# Substitutions in a minibinder against uracil phosphoribosyltransferase

The target is uracil phosphoribosyltransferase from Verrucomicrobiota.

Target sequence: MTTPNLKIIEHPLVAAKLSILRAKTTAPEEFRRNMQEIAMLLLCEAAHAWTTTPIELETPLKKCEGQILARPIVFVPILRAGLGMLEGMLRVLPEASVGHIGLYRDEETLRPVSYFCRLPVNLSEAQVVLVDPMLATGYSAREAASMLKARGAKRIQFICLVACPPGIEQLHSVHPDVTIVTAAIDPELNKFGFIVPGLGDAGDRYFGTG

Starting minibinder: GLYYVSRDEFAAFLQKAFGNAELFLKIFNVGEDDKEAVLTDDDLKLLEIYAEEFGATDEFEEFMKLVN

A model of the two together, with the target as the first chain:
């Protein structure tokens, strides 16, 4: 699967950590640590698209020119599973603002229903990083991106651990401008909407519930 | 409205309910130097949502007794 707004990260550390996350035998503490670490790596890859602006600074030895990020960064995890990745990203960029979108799937319509949305104001100036470990059917990511755009977001990246072609197609059918950054693409969804081989329920494995 | 609770009491609740006081203090914009957490109606709603997701509604109800 290749599209202009899809970036599959082929890095040895990302591959190794994803394998730890996939393994059913990985204990919850190890799962949690590796999800934070892989999220840090994926954020760095996504940040290649970001820009900086110069600033004057002084080291203990000399004045020099440094760089700061040109735009405010807003992390938006889709609740609950996105929180695990958020923790890792905030270790890299603790000054970022955090928004929240909670969605569930309506059994009758099969469409996402928002049960919570709390977003910073003035998203139009920000680089928004929408986060969910899995891009499976794509409906949650699509709805979240729509909600962000309705509140003025202009620059949205979606970061996940594993994506599936139906989810990529679903998100890009409405938001072709949203860049997807993922560690892997897996070939199929099961009847419950889980990516296969995937890594199971990322939220349950992260929080030890289930 | 605005609701107040000491930083230490909020952190203790966050640790007990969610297992990660540091992350949730950041989410709720409670800095290292703050004496108190200042929470909005939306913050309390978000905390209630988290409590339901984490199976910590009893902890949340006890926490609400501390909030002014």
């Amino acid at each position: 699967m290749t599209t202009p707004n899809l970036k599959i990260i082929e890095h040895p550390l990302v591959a190794a950590k994803l394998s730890i996350l996939r393994a059913k035998t990985t204990a919850p503490e190890e799962f949690r640590r590796n999800m934070q670490e892989i999220a840090m790596l994926l954020l760095c890859e996504a940040a290649h698209a970001w820009t900086t602006t110069p600033i004057e600074l002084e080291t203990p030895l000399k004045k020099c020119e440094g760089q700061i990020l040109a735009r405010p960064i807003v992390f938006v995890p889709i609740l609950r599973a996105g929180l695990g990745m958020l923790e890792g990203m905030l270790r890299v960029l603790p000054e970022a603002s955090v928004g929240h979108i909670g969605l569930y799937r309506d059994e009758e319509t099969l469409r996402p229903v928002s049960y919570f949305c709390r977003l910073p104001v003035n998203l139009s100036e920000a680089q928004v990083v929408l986060v969910d470990p899995m891009l499976a059917t794509g409906y949650s990511a699509r709805e979240a991106a729509s909600m962000l755009k309705a509140r003025g977001a202009k620059r949205i990246q979606f970061i996940c651990l594993v994506a599936c072609p139906p989810g990529i197609e679903q998100l890009h059918s409405v938001h072709p401008d949203v860049t997807i950054v993922t560690a892997a693409i897996d070939p199929e969804l099961n009847k419950f909407g889980f990516i296969v081989p995937g890594l199971g329920d990322a939220g349950d494995r992260y929080f030890g519930t289930g | 409205g605005l609701y107040y609770v000491s930083r230490d009491e909020f952190a203790a609740f966050l640790q007990k309910a969610f297992g990660n006081a540091e992350l949730f203090l950041k989410i709720f914009n409670v800095g290292e130097d703050d004496k108190e957490a200042v929470l909005t109606d939306d913050d309390l709603k978000l905390l209630e949502i988290y409590a339901e997701e984490f199976g910590a509604t009893d902890e949340f109800e006890e926490f609400m007794k501390l909030v002014n």

All structures and outcomes described here are computational predictions, and none has been tested experimentally.

## Helix 3 and the amino terminus

Step 1, K45V, is predicted to be tolerated, without benefit. Valine rests against target Phe116 as the lysine does, suggesting that this helix 3 contact needs only an aliphatic surface. Binder Phe54 also gains contact with target Arg80. The starting design remains the parent sequence, which is replaced only when a step improves on it.

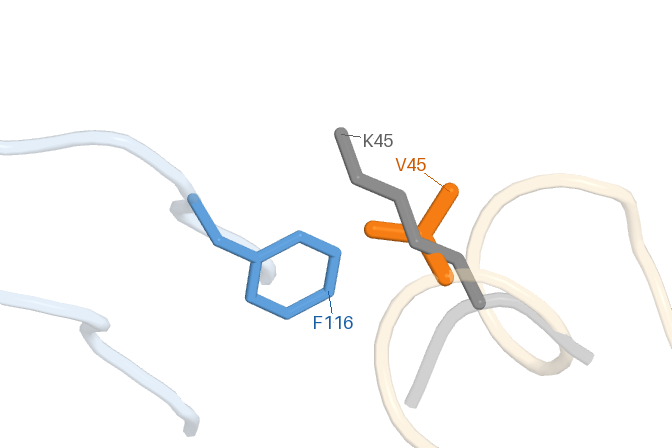
K45V beside target Phe116, with the old side chain in gray, the new one in orange and the target in blue. Each close-up shows one of several predicted models, with close polar atoms joined by dashes; the text goes by what most predictions agree on, which may be fewer bonds.

In step 2, G1Q is expected to make little difference. Neither glycine nor glutamine keeps a stable contact with the target from the binder's amino terminus.

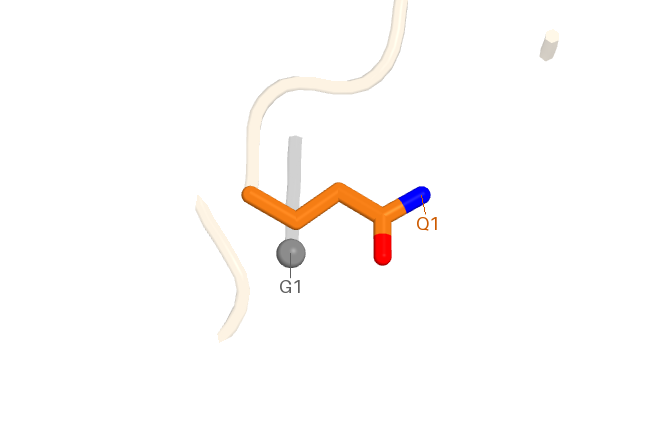
G1Q, with no target residue near enough to be drawn.

The substitution in step 3, Y50W, is expected to hurt. Binder Tyr50 lies against target Leu83 and hydrogen-bonds to target His100, whereas the tryptophan variant cannot be placed reliably. The larger indole probably cannot reproduce that combination of fit and polar contact.

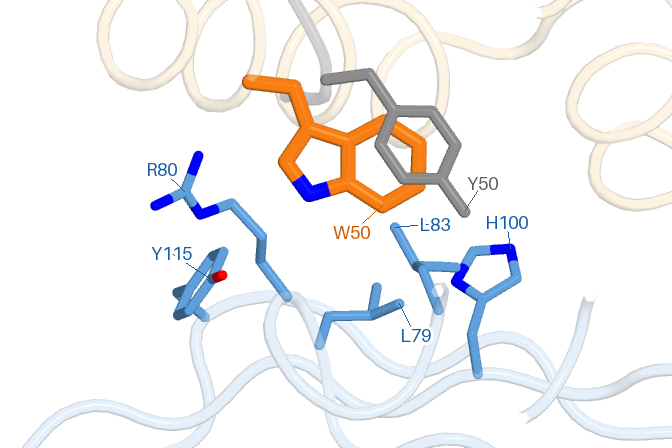
Y50W among target Leu79, Arg80, Leu83, His100 and Tyr115.

Step 4 combines K45L with Y50E and is predicted to be damaging. Glu50 gives up the tyrosine's contacts and only grazes target Leu79 and Arg80, while Leu45 meets target Tyr115 instead of Phe116. Binder Ile49 also loses target Phe116, and new helix 2 contacts with target Leu83, Leu86 and Val98 do not compensate. Losing the tyrosine is a plausible cause, although neither substitution is tested alone.

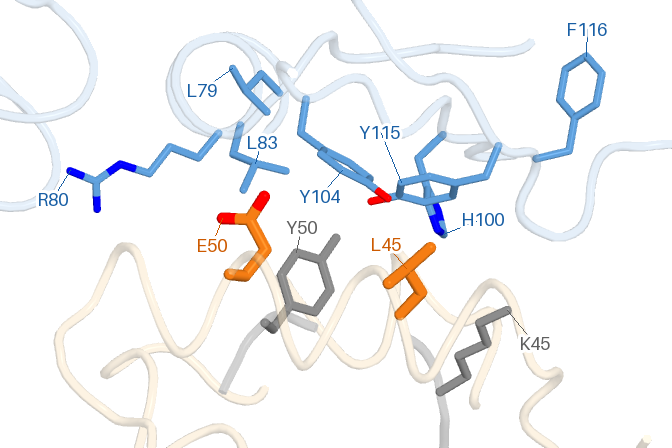
K45L and Y50E with nearby target residues, including Leu79, Arg80, His100, Tyr115 and Phe116.

## The adjoining faces of helices 2 and 3

Together, K26N and L46W in step 5 are expected to hurt. In the parent sequence, Lys26 touches target Pro94 and hydrogen-bonds to its backbone, and Leu46 sits against the target's strand residues His100, Phe116 and Arg118. The variant has no dependable placement, so crowding by tryptophan and the shorter reach of asparagine both remain possible explanations.

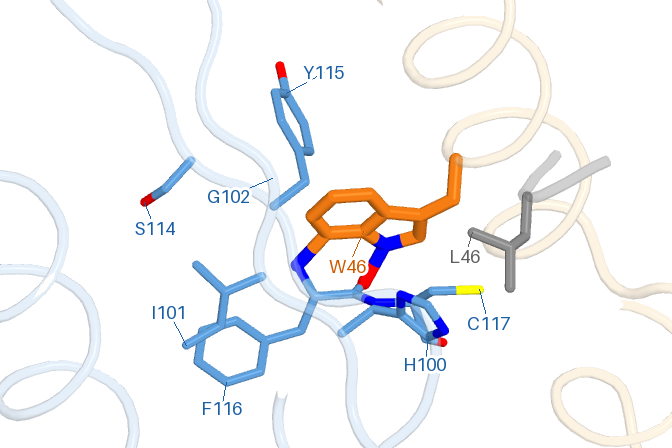
L46W near target residues including His100, Tyr115, Phe116 and Cys117.

Step 6, L23A, is predicted to be damaging. Binder Leu23 contacts Glu87 and Leu90 on a target helix, and with alanine the binding geometry becomes uncertain. A methyl group may be too short to reach this surface.

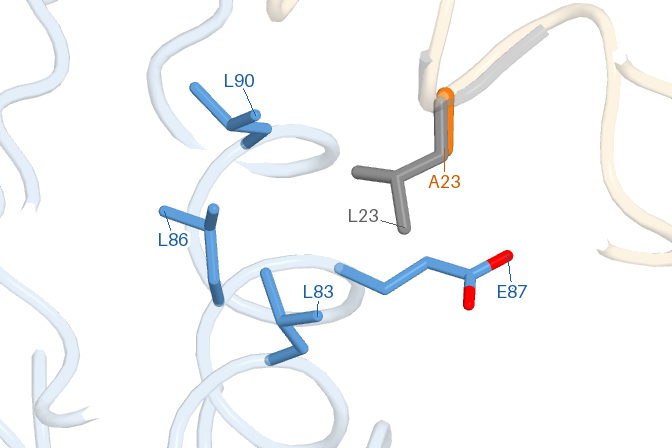
L23A, overlaid on the parent's pose, with target Leu83, Leu86, Glu87 and Leu90.

For step 7, R7K with K45E, the prediction is neutral. Binder position 7, in helix 1, makes no lasting target contact with either residue. Glu45 still leans on target Phe116 despite the charge reversal, so charge seems to matter little there.

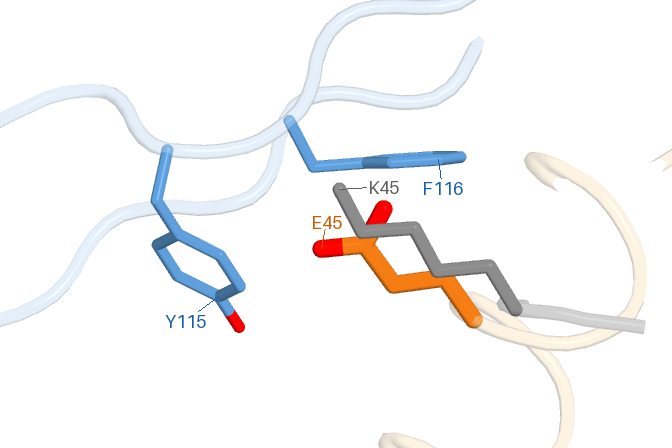
K45E beside target Tyr115 and Phe116.

Step 8 pairs F24E with L46F and is expected to hurt severely. Binder Phe24 has no persistent target contact, Leu46 lies against the target's strands, and neither replacement can be positioned with confidence. Glutamate might disturb the binder's own packing, or a rigid phenyl ring might fit poorly at position 46; the pair does not separate these effects.

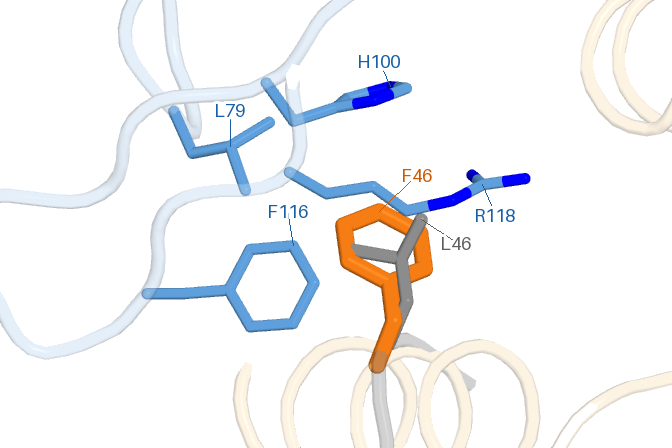
L46F, overlaid on the parent's pose, with target Leu79, His100, Phe116 and Arg118.

In step 9, F28N and L46M are predicted to be tolerated. Asn28 drops a marginal contact with target Arg118, and Met46 keeps target His100 and Phe116 but not Arg118. Binder Tyr50 and Phe54 gain packing against target His100 and Arg80, respectively, while Lys26 loses its hydrogen bond. Flexible methionine may adapt to a site that aromatic rings fit less easily.

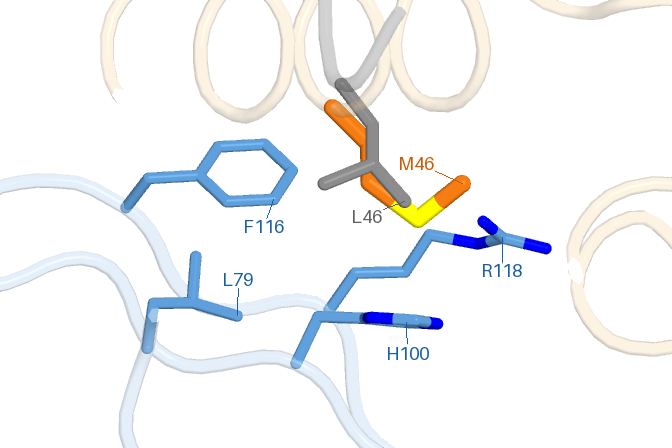
L46M among target Leu79, His100, Phe116 and Arg118.

## Around target Phe207 and Arg118

Step 10 introduces Y50T and F54W, a pair predicted to be highly damaging. In the parent sequence, Tyr50 engages target Leu83 and His100 and Phe54 meets target Phe207; the variant's contacts cannot be assigned reliably. The result fits a need for tyrosine at position 50, though the bulk of Trp54 may contribute.

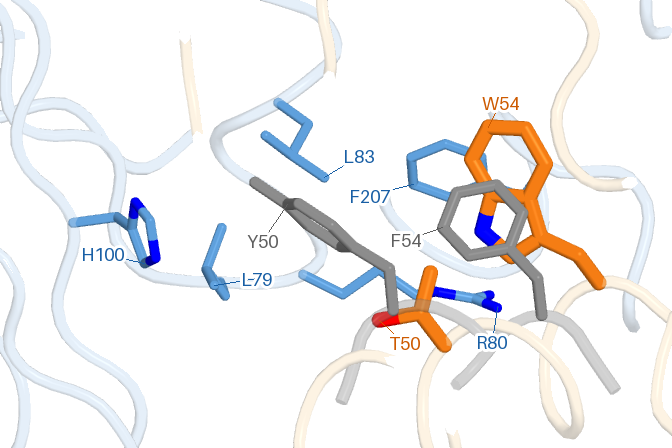
Y50T and F54W with target Leu79, Arg80, Leu83, His100 and Phe207.

Step 11 introduces E53A, which is expected to help. Binder Glu53 lies against target Arg80 without forming a salt bridge, whereas Ala53 contacts target Phe207. Binder Ile27 gains packing with target Leu90, and Tyr50 with target His100. The hydrogen bonds from binder Asn20 to target Glu87 and from Lys26 to target Pro94 disappear, as does Ile49's contact with target Tyr115. A small nonpolar residue may let the helices settle more favorably against hydrophobic surface. E53A enters the parent sequence.

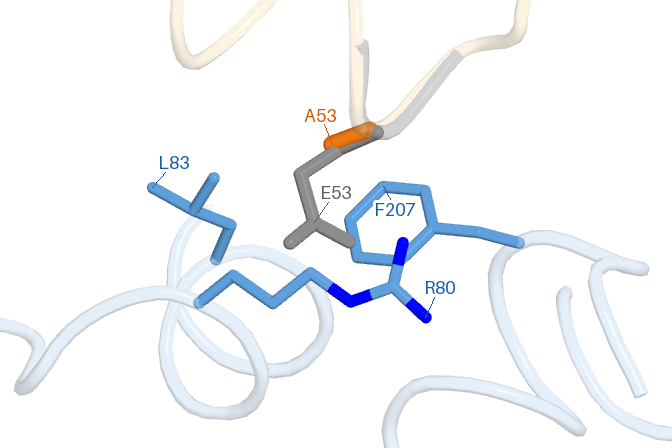
E53A, with the earlier binder overlaid on the new pose, near target Arg80, Leu83 and Phe207.

With F28L and N29Y, step 12 is expected neither to help nor to hurt. Binder Phe28 only brushes target Arg118, while Leu28 hydrogen-bonds to it through the backbone. Loop position 29 forms no stable target contact before or after. The added bond brings no evident advantage, and neither substitution is kept.

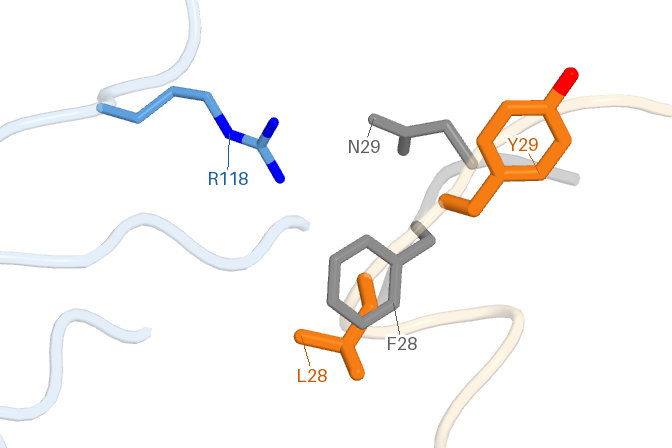
F28L and N29Y near target Arg118.

F54Y, in step 13, is predicted to be advantageous. Tyr54 preserves the phenylalanine's contact with target Phe207 and adds both packing and a hydrogen bond with target Glu87. Tyrosine appears to suit this mixed surface, offering a ring to the aromatic neighbor and a hydroxyl to the acidic one. The parent sequence now carries E53A and F54Y.

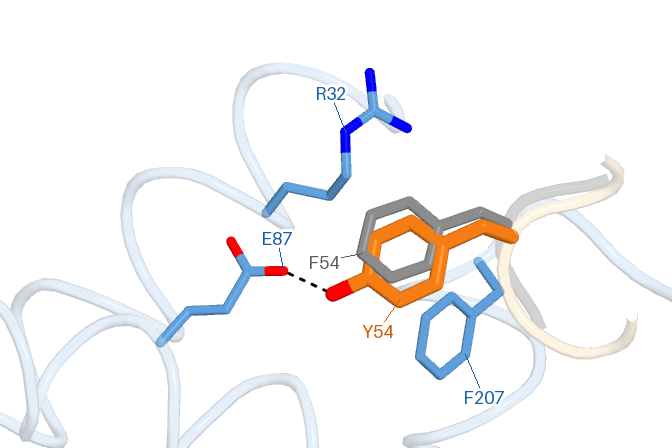
F54Y with target Arg32, Glu87 and Phe207.

## Helix 2 near target Leu90 and Pro94

Step 14, L23D, is predicted to be tolerated but brings no gain. Like leucine, Asp23 touches target Leu90. Binder Ile27 trades target Leu90 for Val98 and forms a backbone hydrogen bond to target Arg118. Reach may matter more than hydrophobicity at position 23, although the alanine of step 6 belongs to a different background. The parent sequence is unchanged.

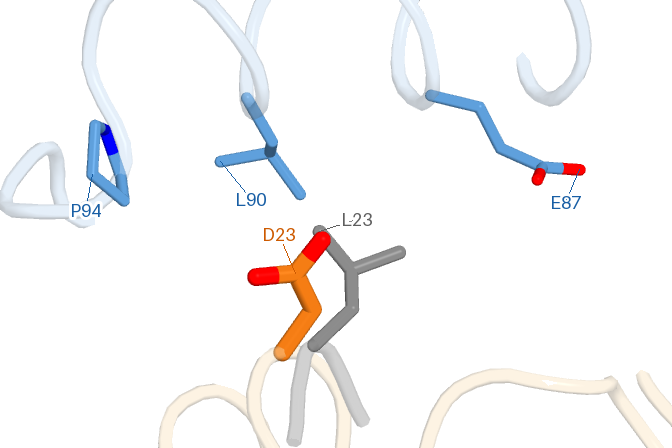
L23D beside target Glu87, Leu90 and Pro94.

Step 15 combines L23D with K26R and is expected to help. Binder Asp23 and Ile27 behave as in step 14, and Leu46 regains contact with target Arg118. Lys26 only skims target Pro94, and Arg26 lightly touches both Pro94 and Glu95. Because L23D alone is neutral, the gain points to K26R, at least alongside Asp23. Attraction to target Glu95 is plausible, but such faint contacts do not fully explain the result. Both substitutions are kept.

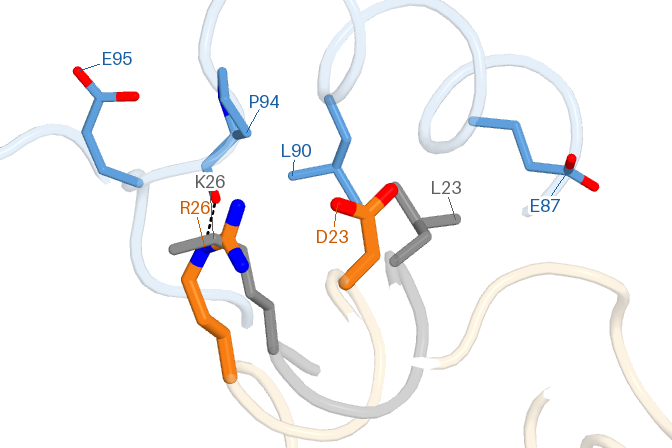
L23D and K26R with target Glu87, Leu90, Pro94 and Glu95.

## The whole interface

The best design carries L23D, K26R, E53A and F54Y. It is predicted to be far better than the starting minibinder, and its interface is modelled with confidence.

Final sequence: GLYYVSRDEFAAFLQKAFGNAEDFLRIFNVGEDDKEAVLTDDDLKLLEIYAEAYGATDEFEEFMKLVN

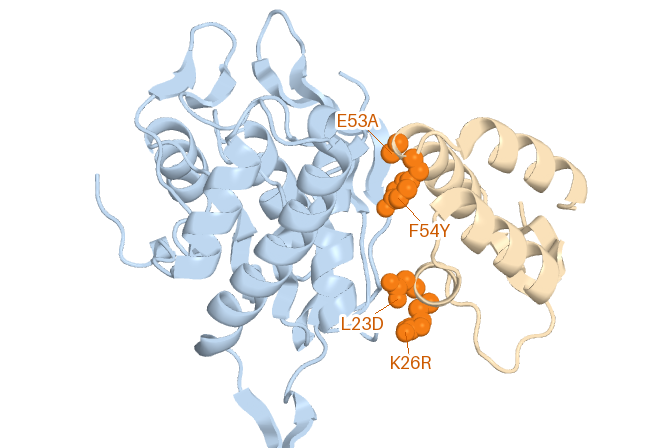
The final complex, with the target in pale blue, the binder in pale orange and side chains that differ from the start as orange spheres.

The predictions favor an interface carried mainly by binder helix 3. It uses leucine or methionine at position 46 against target His100 and Phe116, tyrosine at 50 for target Leu83 and His100, a small nonpolar residue at 53 beside target Phe207, and tyrosine at 54 spanning target Phe207 and Glu87. Binder Asp43 forms a salt bridge with target Arg118, and Ile49 covers target Leu79 and Phe116, though neither is varied. Position 45 accepts lysine, valine or glutamate.

On helix 2, where Ile27 contacts target Val98 and Arg118, the predictions favor a residue at 23 long enough to reach target Leu90 and, together with Asp23, arginine at 26. They disfavor replacing Tyr50 or shortening position 23 to alanine and, on the evidence of paired substitutions only, placing a large aromatic residue at 46.